Client: This site on nucleoside 2-deoxyribosyltransferase mixes acidic side chains and exposed loop backbone with hydrophobic patches. How can a nanobody cover the greasy parts while satisfying the polar ones?

The target is: MKRIYIAGPMTGMPDLNFPAFHAAAGALRGEGYDVVNPAEINADPAAGWLECMRKDIRELVTCEAIYLLPGWEGSRGARLEARIAEGLGFQMIFAEVARAEMEVM

The starting nanobody is: EVQLVESGGGLVQPGGSLTLSCAASGFSISTHYMAWYRQAPGKKRELVAGIATSNAPYYMDSVKGRFTISRDNAKNSVYLQMNSLRAEDTAVYYCAAFGSTADERFSYWGQGTLVTVSS

Computed backbone of the complex, before any changes:
Amino acid sequence: MKRIYIAGPMTGMPDLNFPAFHAAAGALRGEGYDVVNPAEINADPAAGWLECMRKDIRELVTCEAIYLLPGWEGSRGARLEARIAEGLGFQMIFAEVARAEMEVM
Amino acid sequence: EVQLVESGGGLVQPGGSLTLSCAASGFSISTHYMAWYRQAPGKKRELVAGIATSNAPYYMDSVKGRFTISRDNAKNSVYLQMNSLRAEDTAVYYCAAFGSTADERFSYWGQGTLVTVSS
């Protein structure tokens, strides 16, 4: 089972974008992925950015692929995670491209 | 002035029930992630339950199935229904609201209401 990490913006988004993370996690699990969802790891909205990032990176480095939600380019955390994933040779999946391909099917 | 005021705390026997209320003023809860936290003596404050603007709830594992969070946007209030209470649920319960701008997150907190579960 391929282990995949979800990355995307939280700060500046309604509900810290938790719904988008959970929706992606559900869809990816339905496709047979072993999903690491930061919104499940860091469910506490009061937790500090650095604390969350350290927990997230610990899980990220165990994965083989990264799923990048819309708007990830504007998120400091998601950009850092994407750079780490690229350096570690992850499969890079962009949600906007992947969803458009599914809708054509 | 932004305020969150909790009420409904009290002394209850194990297995009993309480409903906590959180009345907000100075802002609309309809645009905020709302949450209940608790802090037991000598412990860190911990998230108990949260509710998104969509009404999608979140619960910590130890309260799942026993506690229900809800919101009433018309009354600008959030509730926590606590059933099957245990001694370990004894704590001060805090209501919190969370929002963010593009550059920062922010939160509002109430002063808390004490829940004591004891024989």
């Amino acid at each position: 089972m391929k282990r995949i990490y979800i990355a995307g913006p939280m700060t500046g988004m309604p509900d810290l974008n938790f719904p988008a993370f959970h929706a992606a996690a559900g869809a990816l699990r339905g496709e047979g992925y072993d999903v690491v969802n930061p919104a499940e790891i860091n469910a506490d909205p009061a937790a500090g950015w650095l604390e969350c990032m350290r927990k997230d990176i610990r899980e990220l480095v165990t994965c083989e692929a990264i799923y990048l939600l819309p708007g990830w380019e504007g998120s400091r955390g998601a950009r850092l995670e994407a750079r780490i994933a690229e350096g570690l040779g992850f499969q890079m999946i962009f949600a906007e491209v992947a969803r458009a391909e599914m809708e054509v099917m | 002035e932004v305020q969150l005021v909790e009420s409904g705390g009290g002394l209850v026997q194990p297995g009993g029930s309480l409903t906590l209320s959180c009345a907000a003023s100075g802002f609309s809860i309809s645009t905020h992630y709302m949450a209940w936290y608790r802090q037991a003596p000598g412990k860190k404050r911990e998230l108990v339950a949260g509710i998104a603007t969509s009404n999608a709830p979140y619960y910590m594992d130890s309260v799942k199935g026993r506690f229900t969070i809800s919101r009433d946007n018309a009354k600008n209030s959030v509730y926590l229904q606590m059933n099957s209470l245990r001694a370990e649920d004894t704590a001060v319960y805090y209501c919190a609201a969370f929002g963010s701008t593009a550059d920062e997150r922010f939160s509002y907190w109430g002063q808390g209401t004490l829940v004591t579960v004891s024989s």

Consultant: Polar groups that lose water generally need new hydrogen-bond partners, while nonpolar surfaces need a close fit. All structures and outcomes here are computed predictions, not measurements. Numbering runs sequentially along each chain, not by an antibody scheme. Each variant is built on and compared with the incumbent, the best design so far.

Client: What consequence does H32Y+T53N have for binding?

Consultant: Predicted binding weakens, so the start stays. In the binder, CDR2's Thr53 packs against target Asp15 and hydrogen-bonds to it through both backbone and side chain, while CDR1's His32 only grazes it. The variant has no reliable pose, but disturbing the threonine's grip is the likelier cause.

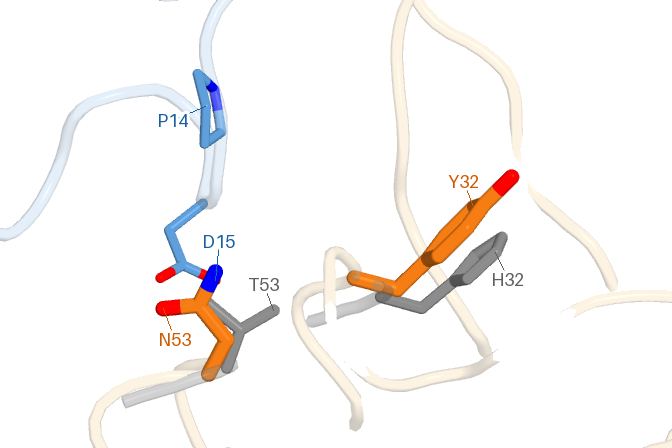
T53N and H32Y near target Pro14 and Asp15, with old side chains gray, new ones orange and target residues blue. These views use one predicted model apiece and draw its polar contacts as dashes; some don't hold up in repeat predictions, and the text doesn't count them.

Client: Would Y33H+E104D make the binder better?

Consultant: Probably not; it looks far worse and cannot be placed confidently. CDR1's Tyr33 lies against target Asp15, Phe18 and Pro45, whereas CDR3's Glu104 only brushes target Thr11. Histidine may cover that patch poorly, though neither substitution is isolated.

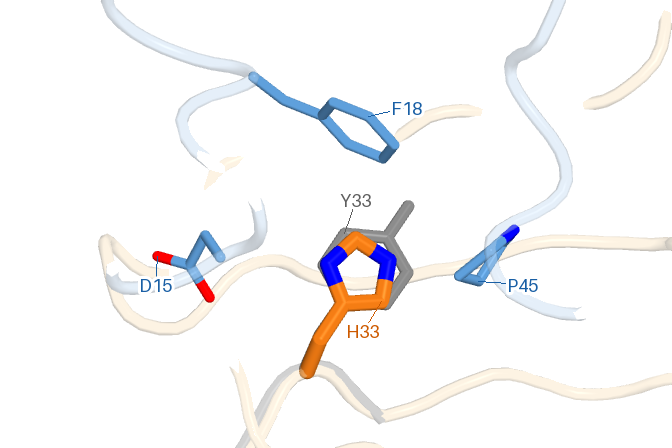
Y33H, overlaid on the earlier pose, with target Asp15, Phe18 and Pro45.

Client: For A102G+F106Y, which way does binding move?

Consultant: Neither way appreciably, as modelled, so the incumbent stays. Both CDR3 positions have little target contact. Binder Ser100 and Thr101 lose hydrogen bonds to target Gly12, and binder Arg105 loses one to target Thr11, suggesting those bonds are dispensable or compensated here.

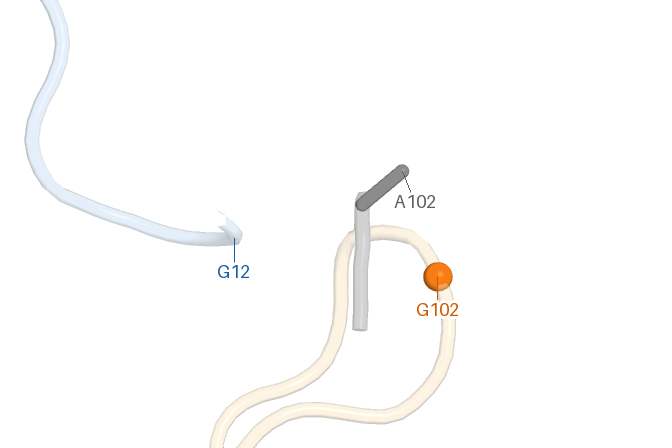
A102G beside target Gly12.

Client: Is binding preserved with F98L?

Consultant: Preserved and improved, by prediction, making this the incumbent. CDR3's Phe98 rests on target Pro45 and Ala46; leucine meets target Phe18 instead, and the pose shifts. Binder Tyr58 gains packing on target His22 and a hydrogen bond to Glu40, while binder Tyr37 releases target Asp44. The smaller hydrophobe may let the whole nanobody seat better.

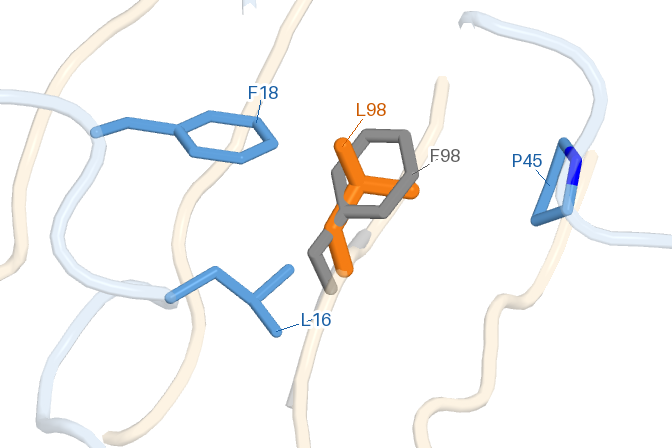
F98L, with the old binder overlaid on the new pose, near target Leu16, Phe18 and Pro45.

Client: True or false: Y33N strengthens binding.

Consultant: False; predicted binding is much weaker, with no dependable pose. Binder Tyr33 covers target Asp15 and Phe18, and a short, polar amide probably cannot replace its broad aromatic surface.

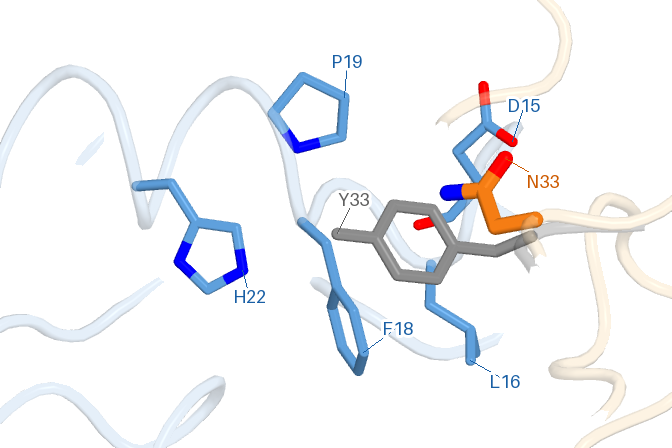
Y33N, overlaid on the earlier pose, with target Asp15, Phe18 and His22.

Client: What does S107Y do to binding?

Consultant: It is predicted to weaken sharply. CDR3's Ser107 sits against target Pro45, where a bulky ring may not fit, though the variant gives no trustworthy pose to confirm that.

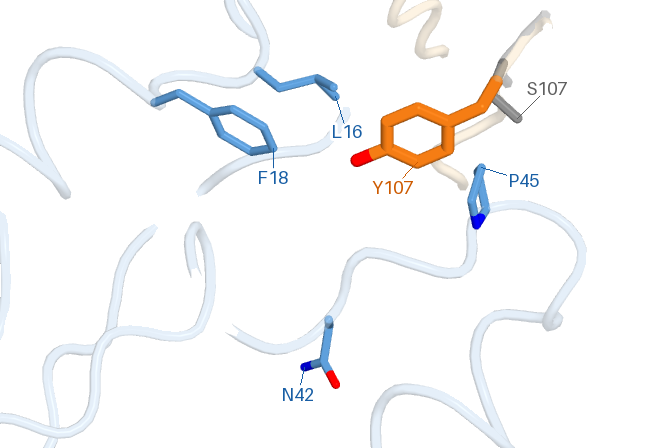
S107Y, overlaid on the earlier pose, with target Leu16, Phe18, Asn42 and Pro45.

Client: Would T53S+Y58H improve the binder?

Consultant: Probably not; it looks much worse, and its placement is uncertain. These CDR2 residues hold separate spots: Thr53 on target Asp15, Tyr58 on target His22 and Glu40. Serine keeps the hydroxyl but drops a methyl, and histidine lacks tyrosine's reach. Either could be responsible.

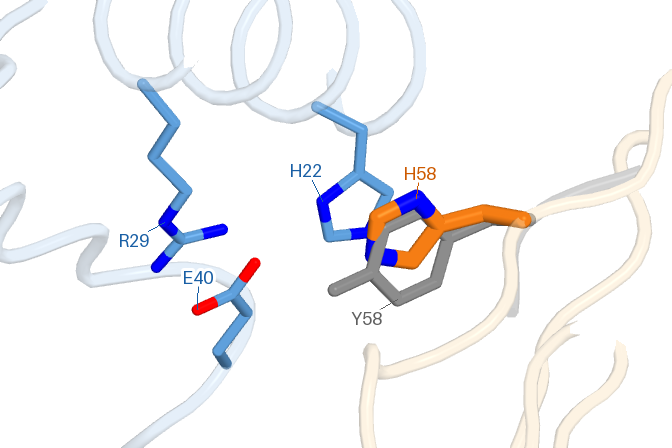
Y58H with target His22, Arg29 and Glu40.

Client: In which direction does H32Y+N55G take binding?

Consultant: Upward: predicted binding improves, and both substitutions carry forward. Binder Tyr32 grazes target Asp15 just as histidine does, and CDR2's position 55 makes no lasting contact either way. The contacts don't explain the gain; glycine might ease a turn in the loop.

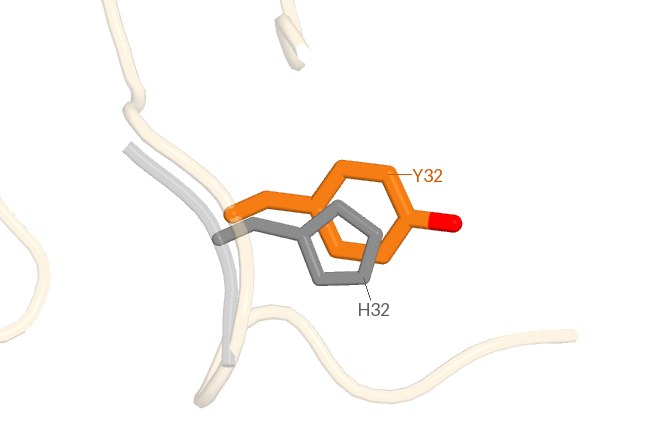
H32Y, with no target residue close enough to draw.

Client: Does E104N preserve binding?

Consultant: No, modelled binding is greatly reduced. Binder position 104 only skims target Thr11 before and after, while binder Ser107 loses its packing on target Pro45. That seems too little to explain the drop, so an indirect effect on CDR3 is possible.

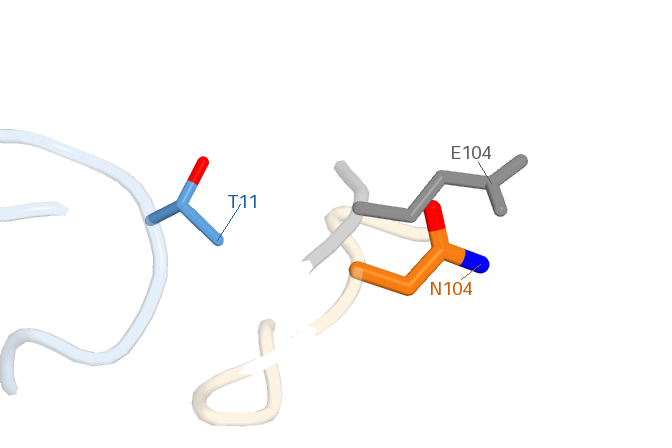
E104N beside target Thr11.

Client: True or false: A102P+F106Y tightens binding.

Consultant: False; it is expected to be far weaker. Binder Pro102 now presses on target Thr11, and Tyr106 stays clear of the target. Binder Thr101 loses its backbone bond to target Gly12, which now pairs with binder Ser100's backbone instead of its side chain. Proline may constrain the loop awkwardly, since F106Y is tolerated alongside glycine at 102.

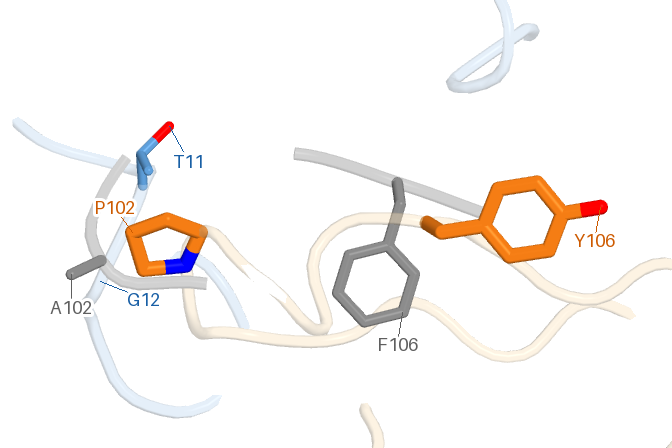
A102P and F106Y with target Thr11 and Gly12.

Client: How does G99L+S107G affect binding?

Consultant: Predicted binding becomes much weaker, without a settled pose. In CDR3, Gly99 lightly touches target Leu16 and Ser107 rests on target Pro45. Leucine could crowd the loop, or the new glycine could sacrifice packing; the pair leaves this unresolved.

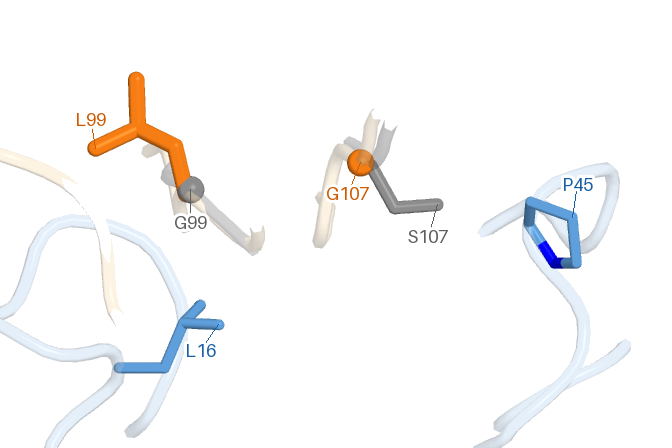
S107G and G99L, overlaid on the earlier pose, with target Leu16 and Pro45.

Client: Would Y58F+D103P make a better binder?

Consultant: Probably not; it looks far worse and has no credible pose. Binder Tyr58 by now hydrogen-bonds to target Arg29 and Glu40, which phenylalanine's side chain cannot do. CDR3's Asp103 hardly reaches target Thr11, but proline there could also distort the backbone.

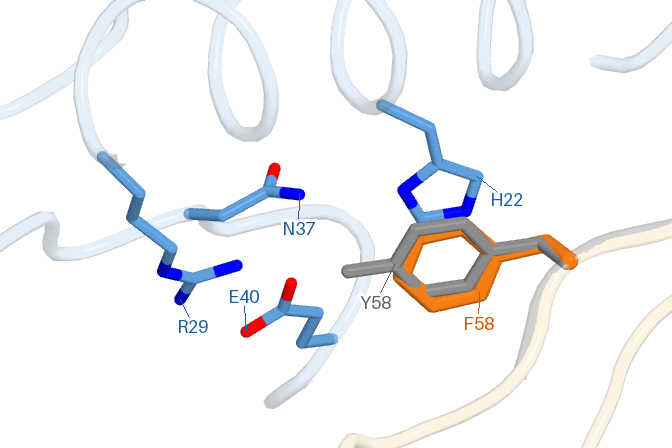
Y58F, overlaid on the earlier pose, with target His22, Arg29, Asn37 and Glu40.

Client: Which way does binding go with E104R+F106Y?

Consultant: Strongly upward in the prediction, and this becomes the incumbent. Binder Arg104 only skims target Thr11, as glutamate does, and Tyr106 now just reaches target Ala46. Between them, binder Arg105 gains hydrogen bonds to target Thr11 and the Pro45 backbone, plus packing on Ala46. The pair may position that arginine, and added positive charge may suit this acidic site, but neither substitution earns the credit alone.

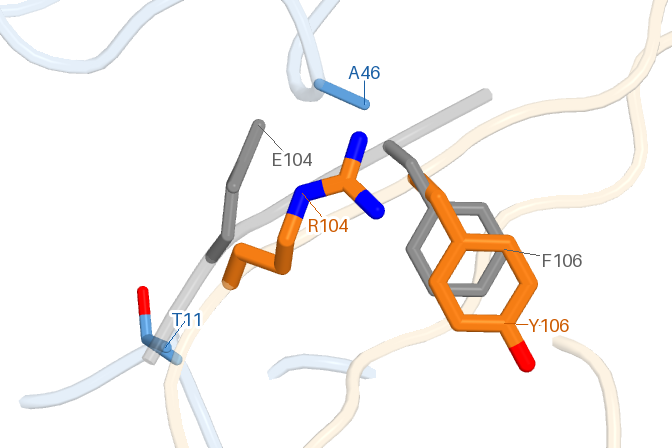
E104R and F106Y with target Thr11 and Ala46.

Client: Is binding maintained with T53N+D103T?

Consultant: No, computed binding falls steeply, and the pose is undetermined. Binder Asp103 has only marginal contact with target Thr11, whereas Thr53 grips target Asp15. Both variants carrying Asn53 do worse, suggesting the amide cannot reproduce threonine's geometry, although each has another substitution.

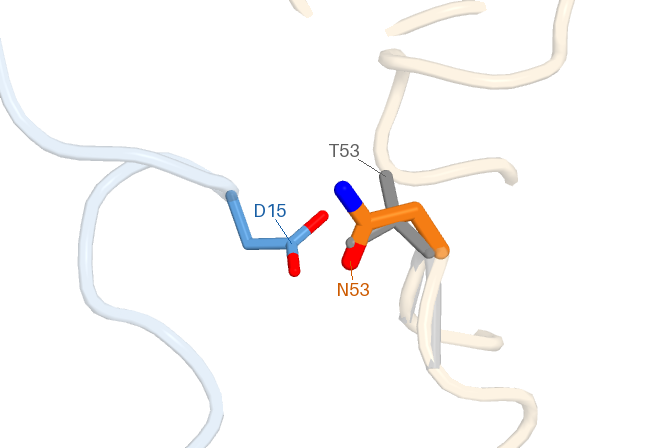
T53N, overlaid on the earlier pose, with target Asp15.

Client: True or false: R105Y strengthens binding.

Consultant: False; predicted binding gets far weaker. Binder Arg105 lies along target Met10, Thr11, Leu16 and Ala46. Tyrosine keeps much of that packing and reaches target Pro45 and Cys52, but loses the hydrogen bonds to Thr11 and the Pro45 backbone. Packing apparently cannot replace arginine's charge and hydrogen-bond donors.

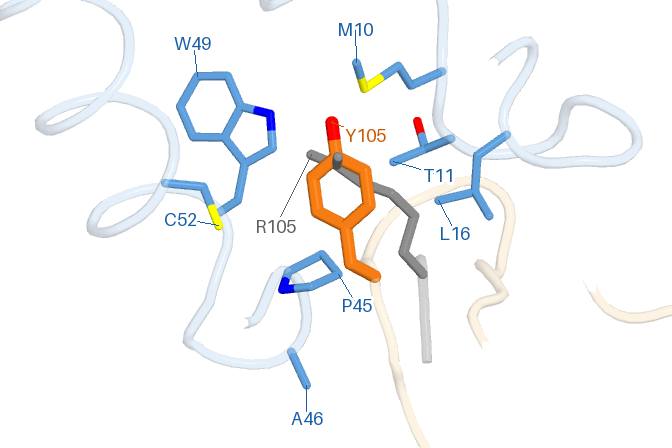
R105Y among target Met10, Thr11, Leu16, Pro45 and Cys52.

Client: What consequence does Y58F+R105Y have?

Consultant: Modelled binding becomes much weaker. Binder Phe58 still rests on target His22 and Glu40 but loses the hydrogen bonds to Arg29 and Glu40. Binder Tyr105 reaches target Trp49, again without arginine's bonds. R105Y is very costly alone, so the missing hydroxyl's share is unclear.

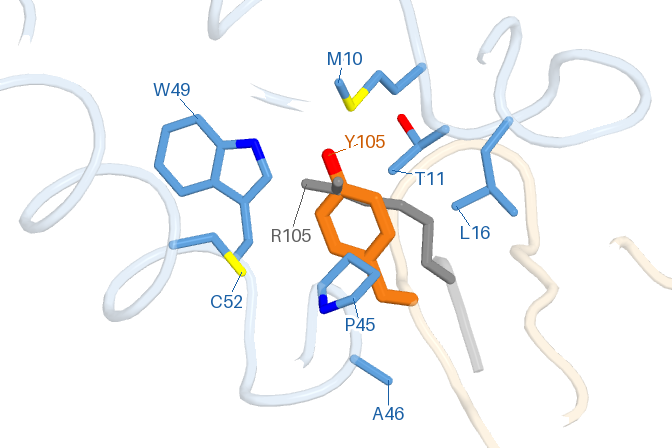
R105Y among target Met10, Thr11, Leu16, Pro45, Ala46 and Trp49.

Client: Which design is best overall?

Consultant: The one carrying H32Y+N55G+F98L+E104R+F106Y, predicted to be far better than the start, with a confidently modelled interface.

Its sequence is: EVQLVESGGGLVQPGGSLTLSCAASGFSISTYYMAWYRQAPGKKRELVAGIATSGAPYYMDSVKGRFTISRDNAKNSVYLQMNSLRAEDTAVYYCAALGSTADRRYSYWGQGTLVTVSS

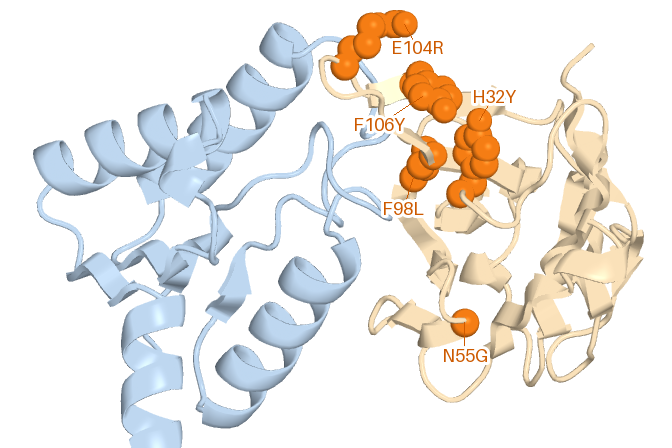
The final complex, with the target pale blue, the binder pale orange and side chains that differ from the start as orange spheres.

Client: So what does this target want from a binder?

Consultant: The predictions favor side chains that pack and hydrogen-bond at once. Binder Tyr33 covers target Asp15 and Phe18 and bonds to His22. Binder Thr53 holds target Asp15, and binder Tyr58 bridges target Arg29 and Glu40, though the evidence for both comes from paired substitutions. Binder Arg105 links the target loops bearing Thr11 and Pro45.

Around these, the predictions prefer leucine to phenylalanine at binder position 98, against target Phe18 and Pro45. They also favor the binder pairs Tyr32 with Gly55 and Arg104 with Tyr106, despite their scant direct contact. They argue against shrinking Tyr33, trading Arg105 for tyrosine, placing asparagine at 104 or a bulky ring at 107 and, less certainly, putting proline at 102 or 103.